Nanobody design against a Paenibacillus FeS cluster biogenesis protein

The target was an FeS cluster biogenesis domain-containing protein from Paenibacillus.

Target sequence: MRVEFDSMAKERLEKALNGQPGYFKLITENEGCATGGIFNILLLSEAGATDKPLDSEAFSFLVDAQQEIYFEQTLRLKGHPTFPSFRLSSDSMLYSDHVIIKDRRENLNKAV

Starting nanobody, numbered sequentially like the target: QVQLQESGGGLVQAGGSLRLSCAASGRTSGIKITGWFRQAPGKEREFVAAIISYDGTTYDADSVKGRFAISRDNAKNTVYLQMNSLKPEDTAVYYCAADLRPRPRSPDDEELYWGQGTQVTVSS

In silico complex, binder last:
Amino acid sequence: MRVEFDSMAKERLEKALNGQPGYFKLITENEGCATGGIFNILLLSEAGATDKPLDSEAFSFLVDAQQEIYFEQTLRLKGHPTFPSFRLSSDSMLYSDHVIIKDRRENLNKAV
Amino acid sequence: QVQLQESGGGLVQAGGSLRLSCAASGRTSGIKITGWFRQAPGKEREFVAAIISYDGTTYDADSVKGRFAISRDNAKNTVYLQMNSLKPEDTAVYYCAADLRPRPRSPDDEELYWGQGTQVTVSS
């Protein structure tokens, strides 16, 4: 699998990193949805044991091995021109217009 | 084809609260995302908060996290910004924006609509 970026997407991914290392993980929350699901990007300090790297030109991108089947071979991530969100697509389909980054590096130690 | 009307701005002391409203009219069924932006004098417009129409997911800027909350009332086609623990640095014109599904004629264009803005002034 491969992911390609436009310039606005690259800027937003770099801003989310904020000068710190991180892994972007593409996820879907797709319980029983036949037409697709809710797609988001997690920003993580480490790759998980079942995570597989995507071929990407600039960033460390991951997908869980069990979720790989929901995506086509080449993905495109475009920045929304106004909102801090992304459009995720392939050559044949649109997965979501409103993908957001959820930074989990800052929330790991939130106490009860 | 969509009009946005902000209300609820005004003058408030630091530590106070305000609730902004953004009432949508026209062809509102096509709205995918509604959000708030703000612009202080001499600064670029910045994102504040947004809500996704499909599932009600919300997200906000780090500068307002834990202080501001975006919500909606679908029956009134209205989105709210509850602003708590206000600071002088929150002083700005607040704009509502709505993004609609793109039209086929201009595949690279987003159908973006803006309100006229409402002034929020936080005194120290």

All structures and binding outcomes here were predicted by computation, and none was measured experimentally.

The first variant of the binder was p.Ile33Ala + p.Tyr59Ile + p.Glu110Asp. Ile33 had rested against target Phe83 and His98, Tyr59 against Pro84 and Ile100, and Glu110 against Pro81. It came out about level with the start and was set aside. Ala33 and Ile59 kept the same partners, while Asp110 formed a salt bridge with target Arg87, perhaps offset by repulsion from nearby Asp97.

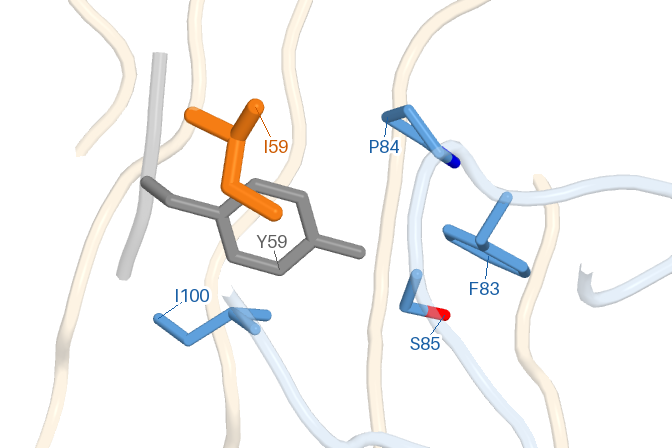
Binder p.Tyr59Ile beside target Pro84 and Ile100, with the old side chain gray, the new orange and target residues blue. Dashes in these pictures mark polar contacts in a single prediction; the text follows the consensus of the predictions, so the two can differ.

In p.Lys32Ala + p.Asp99Glu + p.Pro107Ser, the original lysine had paired with target Asp97 and touched His98, the aspartate had hydrogen-bonded to His80, and the proline had no stable contact. The calculation favored this variant, making it the best design so far. The binder shifted, losing its contacts with target Asp97 and Pro81, but Glu99 bonded to both His80 and His98. Its longer reach may have outweighed the lost salt bridge.

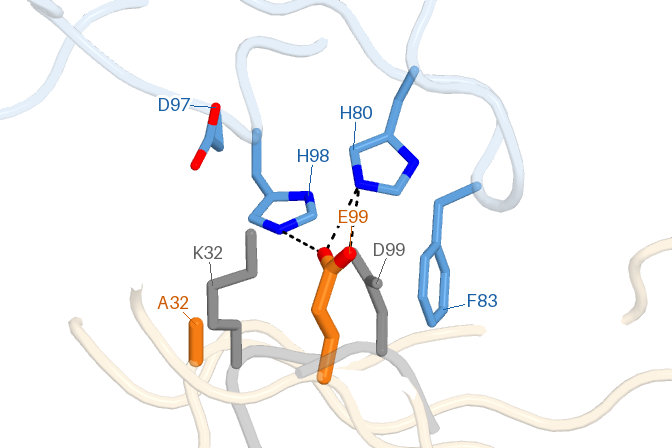
Binder p.Lys32Ala + p.Asp99Glu beside target His80, Asp97 and His98.

Built on that design, p.Ala32Asp + p.Glu99Phe replaced an alanine grazing target His98 and the glutamate bridging the histidines. It came out far behind in the prediction. The binder moved, with Asp32 bonding to target His98 and Phe99 lying against His80, Phe83 and His98. A nonpolar ring was probably a poor substitute for the glutamate's hydrogen bonds.

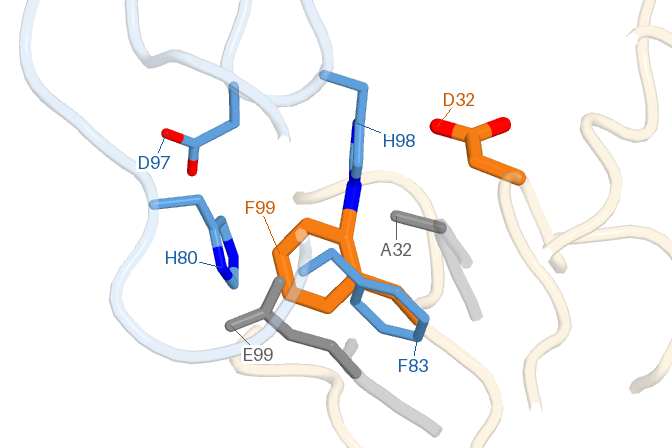
Binder p.Ala32Asp + p.Glu99Phe near target His80, Phe83 and His98.

Next came p.Thr34Tyr + p.Ala97Phe + p.Glu110Pro. Binder Thr34 had no lasting contact, Ala97 brushed target Phe83, and Glu110 sat near target Asp97. The calculation strongly disfavored the combination. The binder could not be placed reliably, possibly because two bulky rings and a proline distorted its binding face.

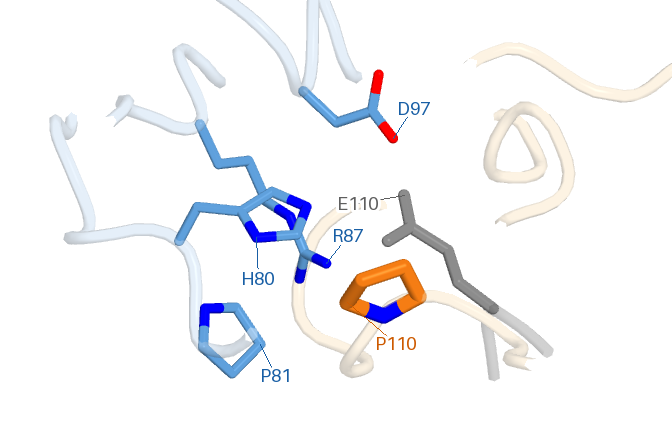
Binder p.Glu110Pro with target Pro81, Arg87 and Asp97.

The variant p.Ile33Val + p.Gly35Ala + p.Leu112Lys altered the isoleucine on target Phe83 and His98, a glycine just reaching Phe83, and the leucine on Thr82. It fell far behind in the prediction. Its binding position was uncertain, though putting a charge where leucine had packed was a plausible cost.

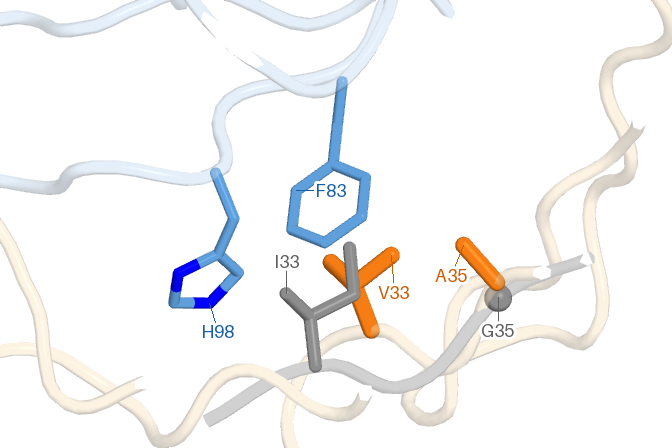
Binder p.Ile33Val + p.Gly35Ala with target Phe83 and His98.

Before p.Tyr54Ile + p.Ala97Gln, the tyrosine lay on target Ile38 and the alanine lightly touched Phe83. This pair was heavily disfavored by the calculation. No dependable complex emerged, so contacts could not explain the loss.

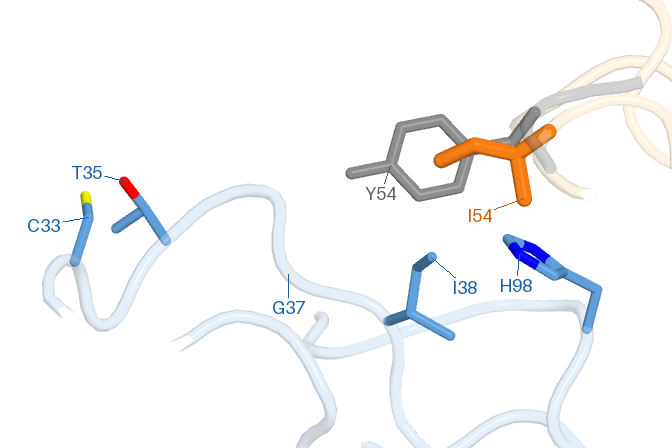
Binder p.Tyr54Ile with target Thr35, Gly37 and Ile38.

With p.Gly35Ile + p.Tyr59Leu + p.Leu112Phe, the replacements fell on the glycine beside target Phe83, the tyrosine on Pro84 and Ile100, and the leucine on Thr82. The prediction put it far behind the best design so far. The binder had no convincing placement. Both variants that enlarged Gly35 had fared badly, hinting at little room there, although neither isolated it.

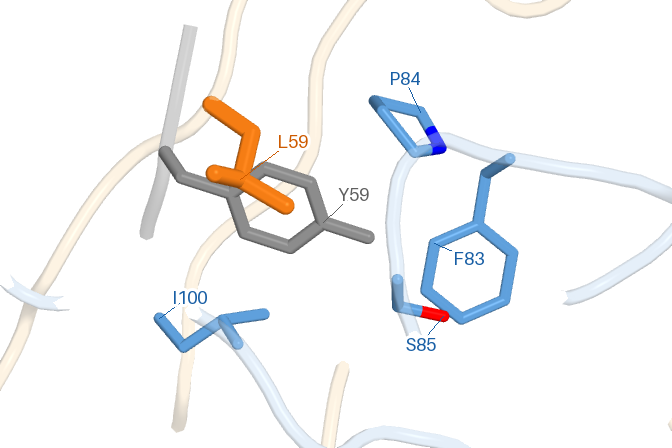
Binder p.Tyr59Leu with target Pro84 and Ile100.

In p.Ile33Val + p.Tyr54Trp + p.Leu112Gly, the outgoing isoleucine had touched target Phe83 and His98, the tyrosine Ile38, and the leucine Thr82. The calculation disfavored it. Val33 kept its partners as the binder shifted, but Trp54 only skimmed target Ser96 and Gly112 made no stable contact. Glu99 settled against target His80 and lost its bond to His98. These losses probably added up.

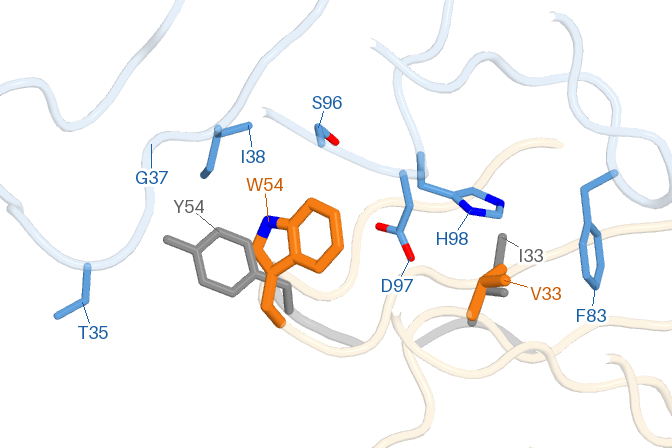
Binder p.Ile33Val + p.Tyr54Trp near target Ile38, Phe83, Ser96 and His98.

The variant p.Ile33Leu + p.Asp55Tyr + p.Glu110Val changed the same isoleucine, an aspartate against target Ile38, and the glutamate near Asp97. It came out behind in the prediction. Tyr55 bonded to the backbone of target Gly36 and covered Gly37 and Ile38, while Val110 met His80 and Pro81. However, Leu33 no longer reached target His98 and Tyr54 left Ile38, which may have cost more than the new contacts returned.

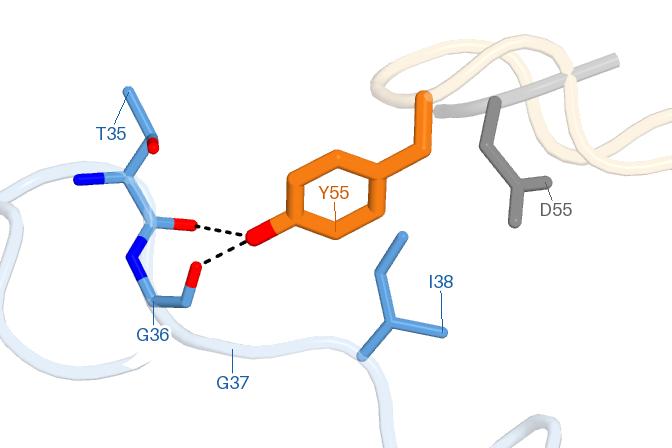
Binder p.Asp55Tyr beside target Gly36, Gly37 and Ile38.

Both residues replaced in p.Ile33Pro + p.Ala50Leu had touched target Phe83, with the isoleucine also on His98. The variant was disfavored by the calculation. Those contacts survived and binder Leu112 also reached Phe83, but the binder moved. Backbone strain from proline or crowding by leucine might have been responsible.

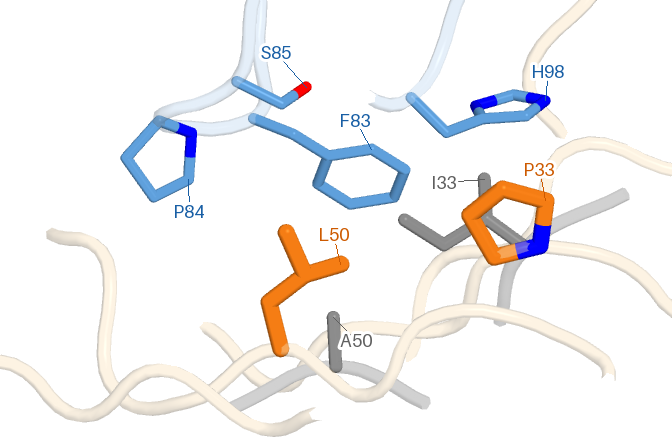
Binder p.Ile33Pro + p.Ala50Leu around target Phe83 and His98.

For p.Thr34Ser + p.Tyr54Ile + p.Thr57Ser, binder Thr34 began without a regular partner, Tyr54 lay on target Ile38, and Thr57 grazed Ile100. The prediction was essentially unchanged, and the replacements were not kept. Ser34 brushed target Phe83, Ile54 held Ile38, and Ser57 hydrogen-bonded to Lys102. Isoleucine thus seemed tolerable at 54, casting suspicion on Gln97 in the earlier pair.

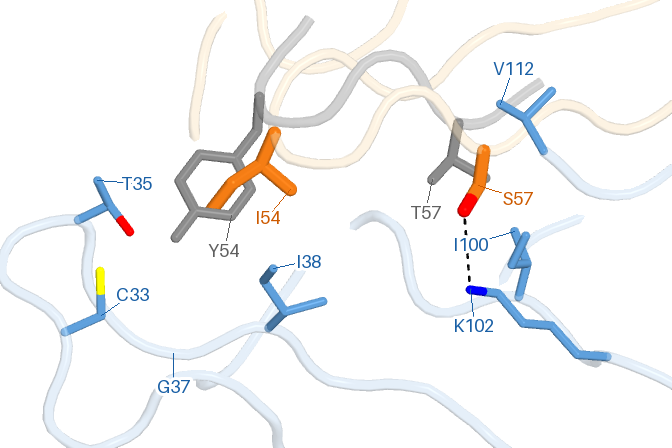
Binder p.Tyr54Ile + p.Thr57Ser near target Ile38, Ile100 and Lys102.

The pair p.Tyr59Leu + p.Pro102Lys replaced the tyrosine on target Pro84 and Ile100 and a proline at the edge of Asp97. It came out ahead in the prediction and became the best design so far. Leu59 kept both partners, while the binder's new Lys102 paired with target Asp97 and touched Leu94, despite nearby Arg87. Salt bridges also appeared from binder Asp55 to target Lys102 and from binder Asp62 to target Lys15, and Leu112 reached target Phe83. Better charge pairing probably contributed.

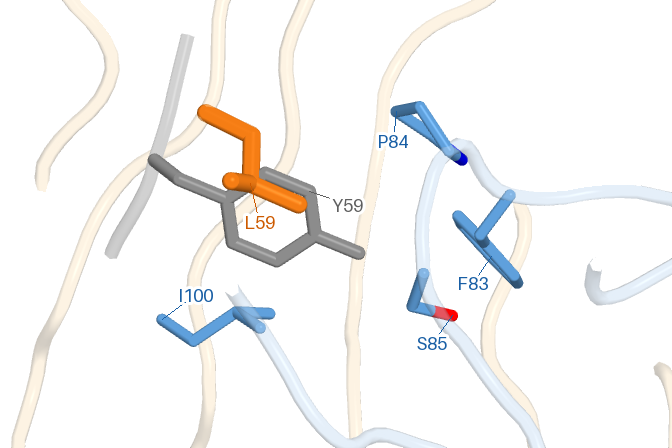
Binder p.Tyr59Leu beside target Phe83, Pro84 and Ile100.

From there, p.Tyr54Ser + p.Ala97Met + p.Arg103Gly changed the tyrosine on target Ile38 and two residues lightly touching Phe83 and Leu94, respectively. The calculation disfavored it. Ser54 still met target Ile38 and Met97 pressed against Thr82 and Phe83, but binder Leu112 and Trp114 lost their hold on that patch. The methionine may have displaced them.

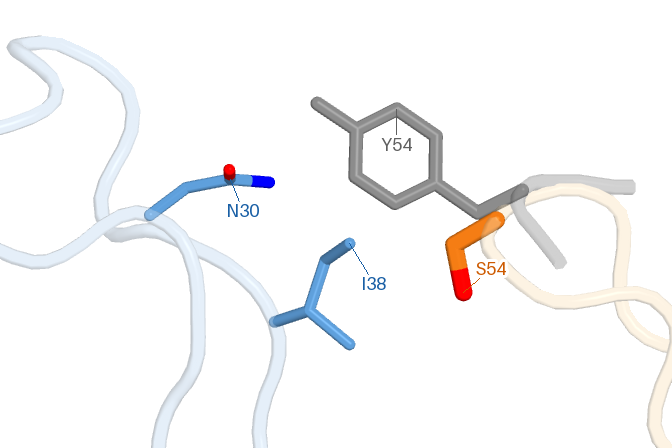
Binder p.Tyr54Ser beside target Asn30 and Ile38.

In p.Thr57Ser + p.Leu59Tyr, the threonine had been resting on target Ile100 and Lys102, and the leucine on Pro84 and Ile100. This variant finished behind in the prediction. Tyr59 kept the leucine's partners, whereas Ser57 only grazed the threonine's. Either the missing methyl group or a preference for leucine at 59 could have explained it.

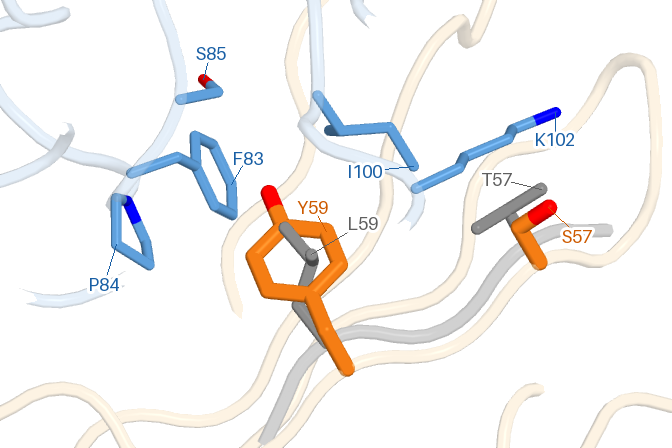
Binder p.Thr57Ser + p.Leu59Tyr near target Pro84, Ile100 and Lys102.

The variant p.Glu99His + p.Leu112Tyr replaced the glutamate bonded to target His80 and His98 and the leucine on Thr82 and Phe83. It was strongly disfavored by the calculation. His99 kept only the bond to His80, and Tyr112 scarcely reached Thr82. Binder Leu59 also lost target Pro84, and Asp62 its salt bridge, suggesting that the disturbance spread across the interface.

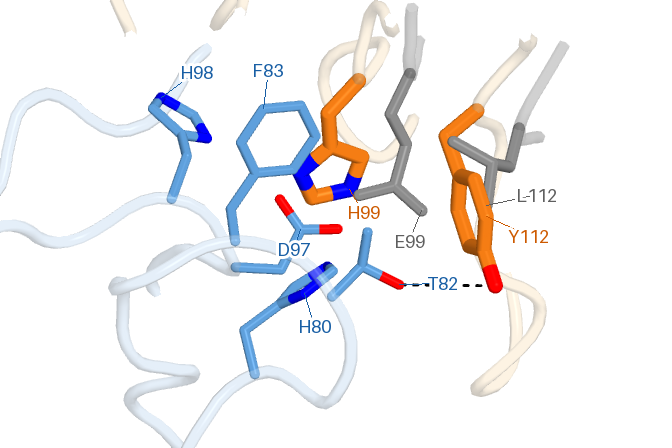
Binder p.Glu99His + p.Leu112Tyr near target His80, Thr82, Phe83 and His98.

With p.Glu99Asp + p.Arg105Pro, the same bridging glutamate changed alongside an arginine lying on target Met93. The calculation favored the pair, and both replacements were carried forward. Asp99 bonded to target His98 but not His80, and Pro105 had no stable contact. The contacts did not explain the gain, though proline may have steadied the loop.

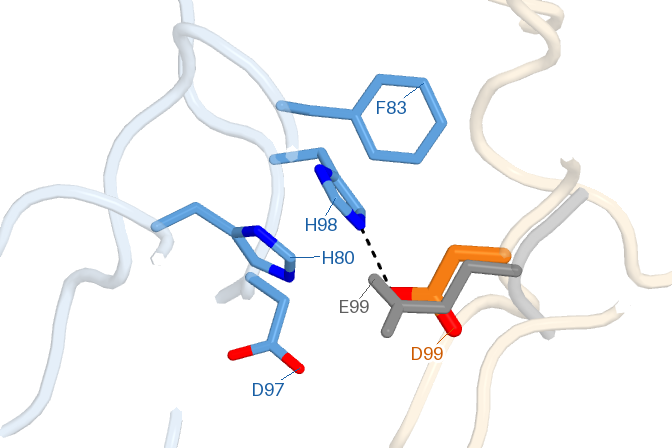
Binder p.Glu99Asp beside target His80, Asp97 and His98.

In p.Ile52His + p.Ser106Asp, the isoleucine had rested on target Ile100, while the serine had no regular partner. The variant came out far behind in the prediction. His52 still touched target Ile100 and bonded to the backbone of His98, and Asp106 stayed free. The contacts offered no clear cause, but burying a polar ring may have been costly.

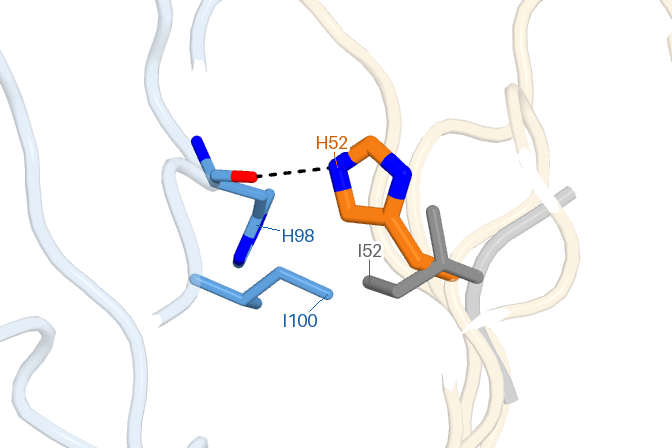
Binder p.Ile52His beside target His98 and Ile100.

The best design overall was p.Lys32Ala + p.Tyr59Leu + p.Pro102Lys + p.Arg105Pro + p.Pro107Ser, with position 99 back at aspartate. It came out far ahead of the start in the prediction, with a confidently modelled interface.

Final sequence: QVQLQESGGGLVQAGGSLRLSCAASGRTSGIAITGWFRQAPGKEREFVAAIISYDGTTLDADSVKGRFAISRDNAKNTVYLQMNSLKPEDTAVYYCAADLRKRPPSSDDEELYWGQGTQVTVSS

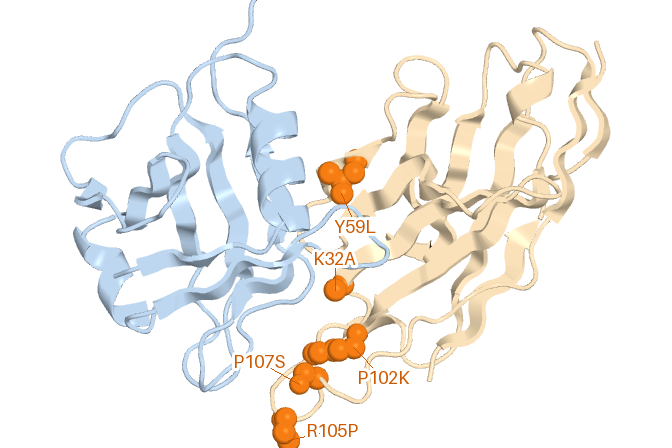
The final complex, with the target pale blue, the binder pale orange and side chains differing from the start as orange spheres.

The predictions favored a hydrophobic cradle for target Thr82, Phe83 and Pro84, formed by binder Ile33, Phe37, Phe47, Ala50, Leu112 and Trp114. Beside it, Ile52 and Thr57 covered target Ile100, Tyr54 touched Ile38 and bonded to Glu29, and Arg103 and Pro104 met Thr35 and Met93. Acidic side chains suited the surrounding polar sites: binder Asp99 bonded to target His98, while Asp55, Asp62 and Glu110 paired with target Lys102, Lys15 and Arg87, respectively. Binder Leu59 and Lys102 were favored together, although neither was among the final model's main contacts.

The predictions disfavored variants that enlarged binder Gly35, Ala50 or Ala97, replaced Leu112 or Ile52, or removed the acid at 99. Each such replacement came with others, so individual blame remained an inference. Overall, they favored keeping the cradle's existing fit and pairing charges around it over adding bulk near target Phe83.